Target, L-threonylcarbamoyladenylate synthase from Desulfurobacteriaceae (possibly one domain of it): MQVLSKEDIEKISQILRAGELICSPTDTLFGILGNALDKEVVKKLYSVKKRDVNKPLIVLFSSIEQLVNFGVLVPLKYLNGLKKLYPAPVTVILPLSKESPFRKVFQRDNLAVRIPKDDFLQKLIKKTFPLFAPSANPQGELPAKNCKECKNYFDGVINFCIEGKVSEAPSTIVDLTGETPVLIRKGIVKFEKVLEVLSDKTT

Starting binder, a nanobody (VHH): QLQLVESGGGLVQAGGSMRLSCAASGSISNNLMGWHRQAPGKQRELVAAIVRQYYYEDDSVKGRFTISRDNTKNTVYLQMNSLKVEDTAVYYCARVVGGPTGKSYWGQGTQVTVSS

The predicted pose of the binder on its target:
């Protein structure tokens, strides 16, 4: 497993464009990055993690504008709140337009999305594409904390890792596809704070 | 208003090739552009999509169809090879839009007919 630094952003971008997976720090846990638009890369991730195919992936975007350009629907009542919330270690589940390629890639009518509080990831996504980022572990194991632990899990199947520091807590996940927000997973940001920001109606 | 105009359709024998073009009236550099098709009696379905240099191809056309773009001409292409009778449809170009409205921009379509 080759260890890279965040300064290698051009090489990292080329690896992702080639359909490879990369272990990486994120604004939450250590994760596995890959091209969220490539169905074969998504299949590889589920195989590598031994993940239940019905368990959705979180997809990272660089901005709300990027979300919109990929056919993610943002209910008007949440638009201003989400603009104020992000970037943040908060994941929201949003509906997909019928024309979004993510409906075909994930075979779902919704998507778990985050705009990460991480300058490197935002630059990387802008240079490439939206990235999935599940935690860096086989299903049922503890998340890797560094490249050494990623190598212990994934040597021979993931060839690249980026060194860096991580938080030890996952993102908060909130479902915004229904009439009211629903907490799916507790995380770094309290649900009550997310609700407060999302209720902001300022234009 | 963005206008999209498809061209290049027509009649082709099975096993043949065809290239569709979609000319946009404005810049498409960072937008998700898609080719969709609607066969008689079927719902419109996504065939391929492109944003910047990265693309999606539906399983039904993978290895046979290639989406590409020329940003200097504001044009998106669909190269269709090894055509099958099942590929017979009206092919529509779209700019995909999310957000609060979710209204995509559509061309008027171009007919592709594959004869056996």

The site combined helices and loops, with a nonpolar patch at target F70, P101 and V105, charged side chains at K39, E99 and K104, and accessible backbone between V68 and V74. The nanobody met it with its framework as well as its three binding loops, CDR1 to CDR3. Residues are numbered sequentially along each chain, not by an antibody scheme.

All structures and binding changes described here were computational predictions, not observations. Each variant was built on and compared with the reference, the best design up to that point, beginning with the starting binder.

The first variant, G99L, replaced a CDR3 glycine whose backbone hydrogen-bonded to the backbone of target V72 and V74. It came out behind in the prediction and was dropped. No reliable pose emerged, so the leucine's contacts were unknown. Glycine allows close approaches and backbone angles that other residues resist, and the loop may have depended on that freedom.

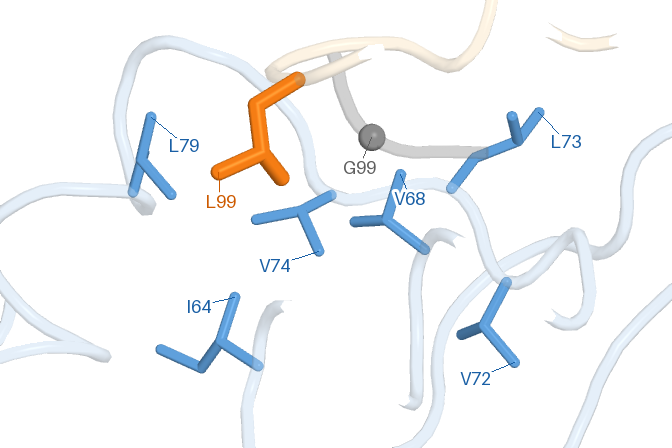
G99L near target V68, V72, L73 and V74, with the old side chain in gray, the new one in orange and target residues in blue. Throughout, dashed lines are the polar contacts of just the one model drawn; the description keeps to bonds found in a majority of the models.

V96Y changed a CDR3 valine that rested against target E99. Predicted binding was about the same, and the valine stayed. The tyrosine reached target G71 and S97 as well as E99, but other contacts shifted: binder L32 traded target F70 for E99, for example, and binder H36 lost E99. The gains and losses may have cancelled.

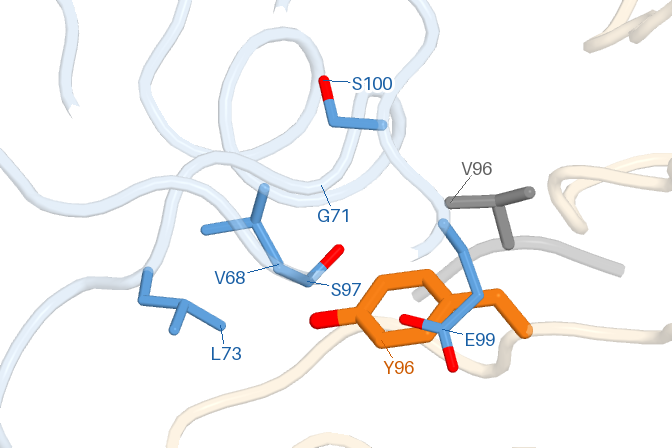
V96Y beside target G71, S97 and E99.

In CDR1, N31S shortened an asparagine that only grazed target N69. The edit was predicted to be tolerated, with no real gain, and was not kept. The serine made no lasting contact with the target, which suggested that this side chain contributed little to the interface.

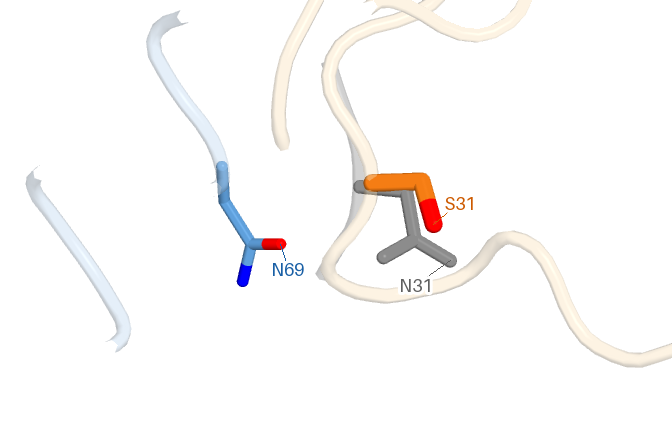
N31S next to target N69.

Y54Q altered a CDR2 tyrosine that hydrogen-bonded to target R17 and lay against R17, T128 and F129. This variant outperformed the starting binder in silico and became the reference. The glutamine gave up R17, kept T128 and F129, reached F70 and hydrogen-bonded to the T128 backbone. Binder V51 also picked up target N69. A slimmer side chain ending in an amide probably fitted this spot better, packing between the aromatic rings while offering the backbone a polar partner.

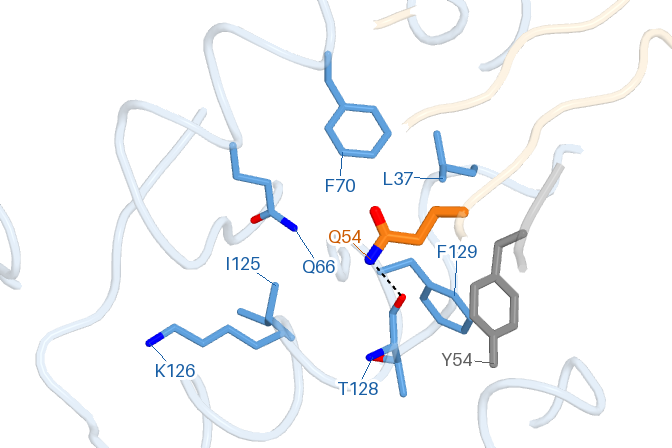
Y54Q among target Q66, F70, T128 and F129.

With Q54 in place, V96M put methionine where the binder's valine touched target E99. Predicted binding was far weaker, and the edit was discarded. The complex could not be modelled with confidence, so no contacts explained the loss. One possibility was that a long, flexible chain supported CDR3 less well than the compact valine.

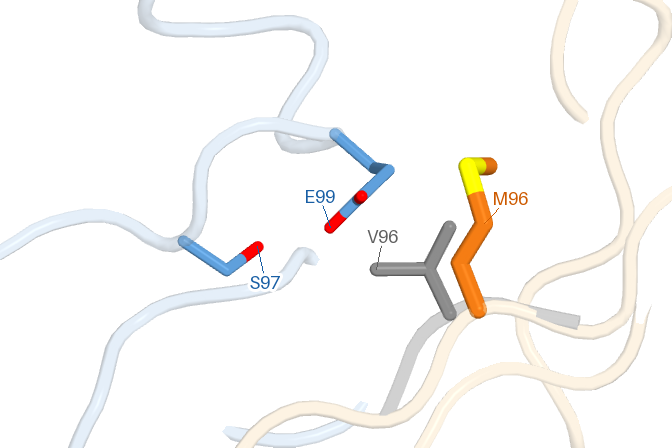
V96M near target S97 and E99.

D58T removed the CDR2 aspartate that formed a salt bridge with target K104. The edit was expected to hurt badly, so D58 remained. The variant had no dependable pose, but threonine is uncharged and cannot form a salt bridge, which made the loss of that pairing the likeliest cause.

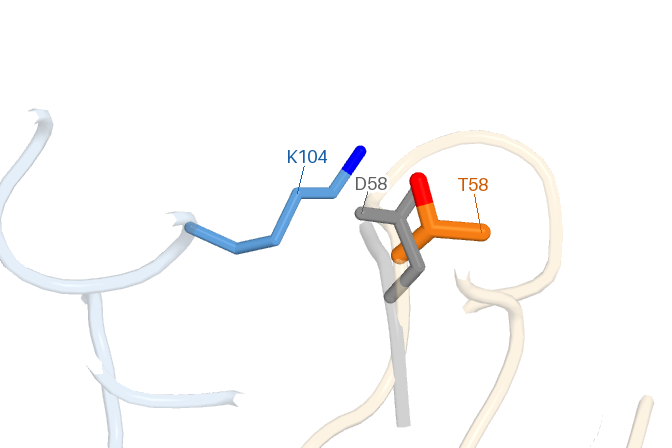
D58T and target K104, with the variant laid onto the reference's pose.

V96L lengthened the binder's valine beside target E99 by one carbon. It came out about level in the prediction, leaving the reference unchanged. The leucine only brushed target G71, S97 and E99. Binder S104 gained packing against E99, while L32 lost target F70 and G99 lost its backbone bonds to target V72 and V74. A somewhat larger branched side chain apparently fitted without adding anything useful.

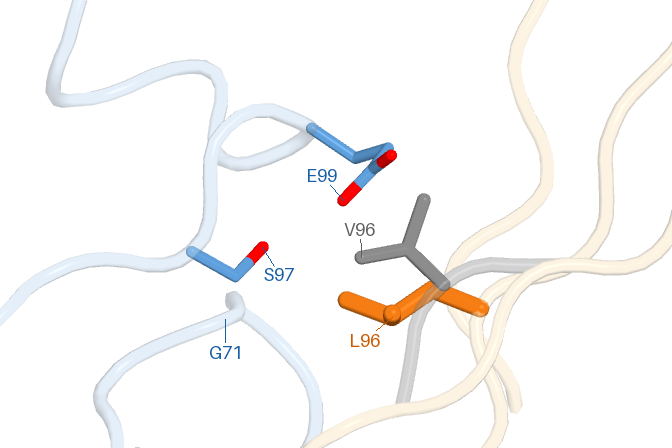
V96L alongside target G71, S97 and E99.

S104T added a methyl group to a CDR3 serine that, in this reference, hydrogen-bonded to target E99. The edit was predicted to be advantageous and was carried forward with Y54Q. The threonine kept the hydrogen bond and also packed against E99. Elsewhere, binder A49 met target P101 and Q54 gained a hydrogen bond to target Q66, although L32 lost target F70 and G99 lost its backbone bonds to target V72 and V74. The added contacts seemed to outweigh those losses.

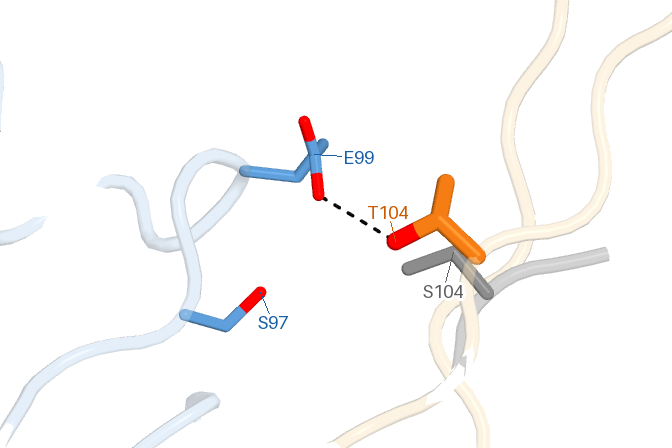
S104T beside target S97 and E99.

V96Y was then made on the reference carrying Q54 and T104, where the valine still leaned on target E99. This time it underperformed severely in silico and was rejected. The tyrosine again touched target G71, S97 and E99, and only the contact between binder A49 and target P101 disappeared, which hardly explained so large a drop. Binder Y96 and T104 may have crowded each other around E99, though this background also differed from the earlier one at position 54. An edit's effect in one design did not reliably carry over to another.

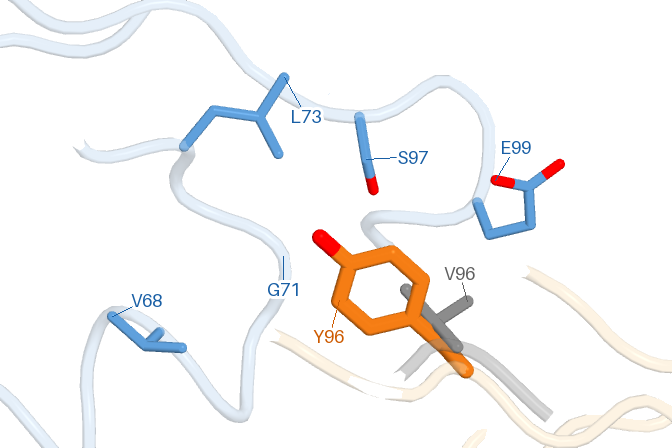
V96Y near target V68, G71, L73, S97 and E99.

Q54R exchanged the binder glutamine that packed against target F70, T128 and F129 and hydrogen-bonded to Q66 and the T128 backbone. It was predicted to be highly damaging, and Q54 was retained. The variant's placement on the target was uncertain. Arginine is longer and positively charged, and its side chain cannot accept hydrogen bonds as an amide does. Since tyrosine had also trailed glutamine, the spot appeared to suit a medium-sized, neutral, polar residue.

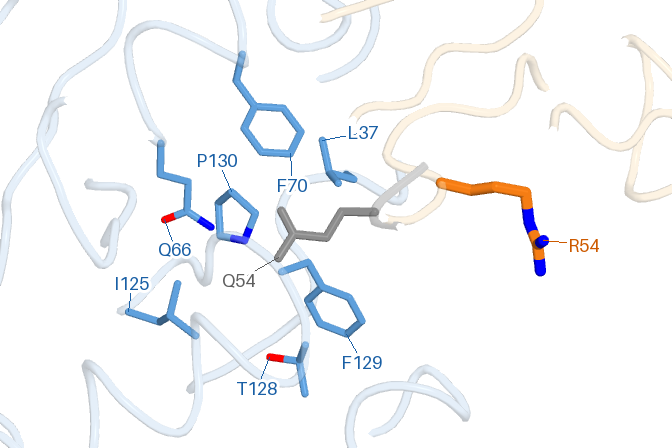
Q54R among target Q66, F70, T128 and F129, with the variant laid onto the reference's pose.

P100S replaced a CDR3 proline in contact with target L76. Predicted binding was stronger, and the edit joined Y54Q and S104T in the reference. The serine lay against target P75 as well as L76. It made no new hydrogen bond to the target, so the benefit may have come from releasing proline's constraint on the backbone and letting the loop settle.

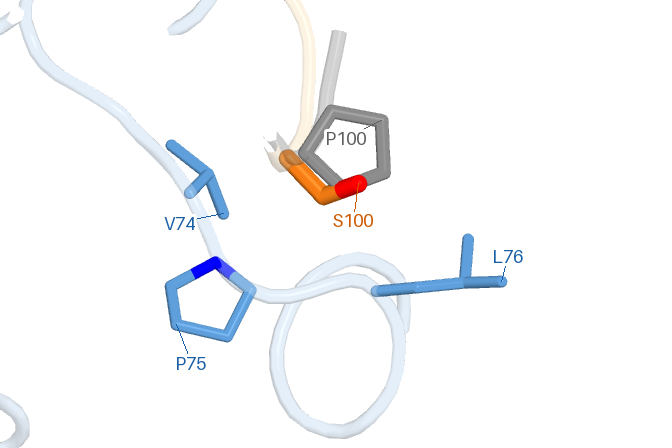
P100S next to target V74, P75 and L76.

The next variant combined R52E+Y55F+V96Y+T104S. In CDR2, R52 had no persistent target contact and Y55 only skimmed target L37. In CDR3, V96 and T104 both packed against target E99, and T104 also hydrogen-bonded to it. The combination came out ahead in the prediction, and all four edits entered the reference.

Binder E52 still had no steady partner, and F55 remained at the edge of target L37. Y96 covered target G71, S97 and E99 and now hydrogen-bonded to S97, while S104 kept both kinds of contact with E99. Binder H36 and W106 no longer touched E99. The smaller serine may have left room for the tyrosine, consistent with the earlier V96Y results, but no single edit could be credited because they arrived together.

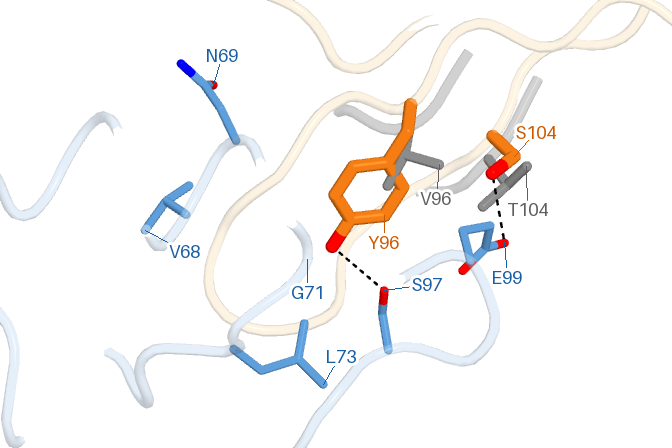
V96Y+T104S with target G71, S97 and E99.

G98A gave a methyl group to a CDR3 glycine that by now made only glancing contact with target V68. It was expected neither to help nor to hurt, and the glycine was kept. The alanine packed against V68, but binder Y96 lost its hydrogen bond to target S97, G99 its backbone bond to target V74, and S100 its contact with target P75. The local gain was probably offset by small shifts along the loop.

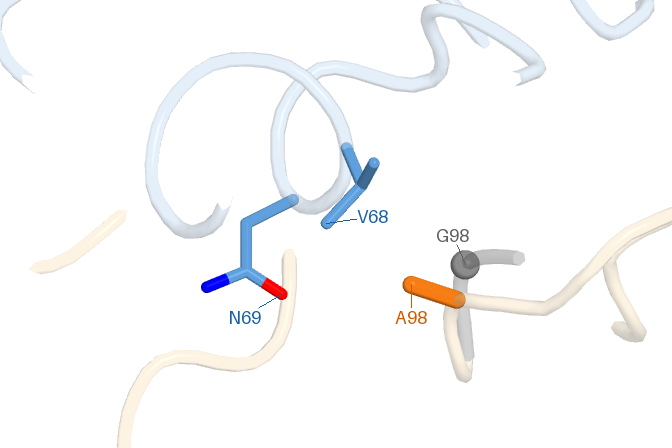
G98A beside target V68 and N69.

Y96R substituted arginine for the binder tyrosine that lay across target G71, S97 and E99 and hydrogen-bonded to S97. The variant came out far behind in the prediction and was set aside. The arginine touched S97 and E99 but formed no salt bridge, and both the G71 contact and the hydrogen bond were gone. Binder N30 lost its hydrogen bond to target N69, and Q54 lost those to target Q66 and I125. New packing of binder L32 on target E99 and Q54 on target L37 evidently did not compensate. As with methionine, a long, flexible chain seemed a poor fit here, even with an opposite charge nearby.

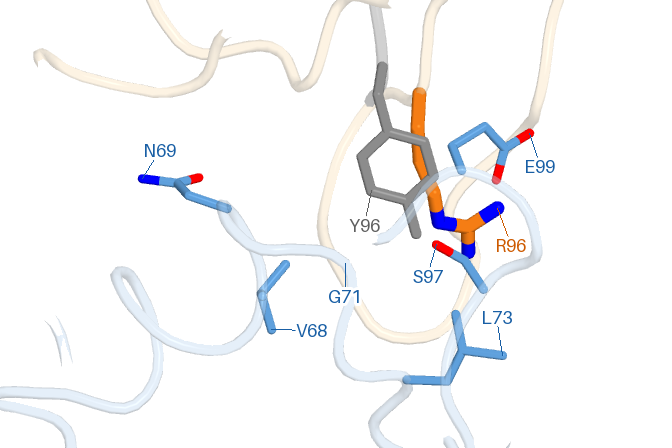
Y96R near target N69, G71, S97 and E99.

G99L was revisited on this reference, in which the binder glycine's backbone hydrogen-bonded to that of target V74. Predicted binding was much weaker, so the glycine stayed. The leucine lost that bond and scarcely reached target V68, while binder Y96 lost its bond to target S97 and L32 gained contact with target E99. The G99 backbone bonds had vanished without a net penalty in V96L and S104T, so the likelier problem was leucine's bulk or its effect on the loop's shape.

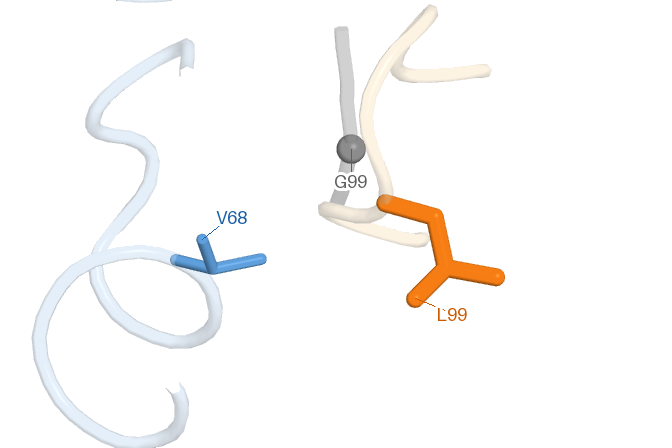
G99L next to target V68.

The best design overall carried R52E+Y54Q+Y55F+V96Y+P100S, with position 104 back at its original serine. It far outperformed the starting binder in silico, and its interface was predicted with confidence.

Its sequence: QLQLVESGGGLVQAGGSMRLSCAASGSISNNLMGWHRQAPGKQRELVAAIVEQQFYEDDSVKGRFTISRDNTKNTVYLQMNSLKVEDTAVYYCARYVGGSTGKSYWGQGTQVTVSS

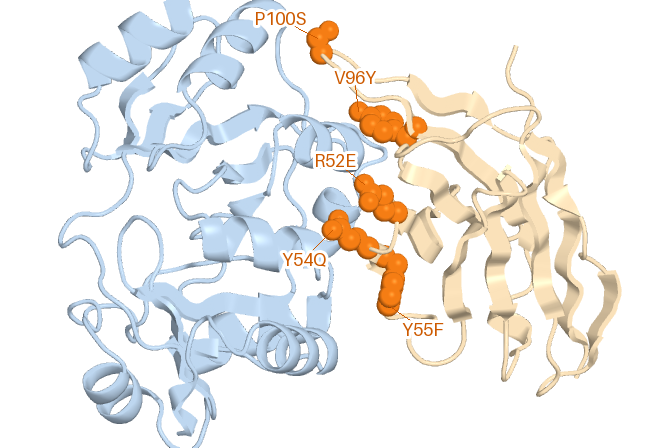
The whole final complex, with the target in pale blue, the binder in pale orange and the side chains that differ from the start as orange spheres.

Taken together, the predictions favored a binder that held this target through CDR2, CDR3 and the adjoining framework. At binder position 54 they preferred glutamine to tyrosine or arginine; in the best design it packed against target F70, T128 and F129 and hydrogen-bonded to Q66 and the I125 backbone. At 58 they favored keeping the acidic side chain paired with target K104, which binder E45 also bridged. Binder L46 and Y56 covered target P101 and K104, V51 met target N69 and F70, N30 hydrogen-bonded to target N69, and K62 paired with target D38 and E40. Like E45, these residues were never varied, so their importance was untested.

In CDR3, the predictions favored glycine at 99 against the target V74 backbone, a small residue at 98, serine over proline at 100 beside target P75 and L76, and a small hydroxyl side chain at 104 for target E99. Positions 96 and 104 were best chosen together: valine at 96 did better with threonine at 104, whereas tyrosine at 96 held up only in designs with serine there. The choices to avoid were leucine at 99, methionine or arginine at 96, arginine at 54 and loss of the negative charge at 58.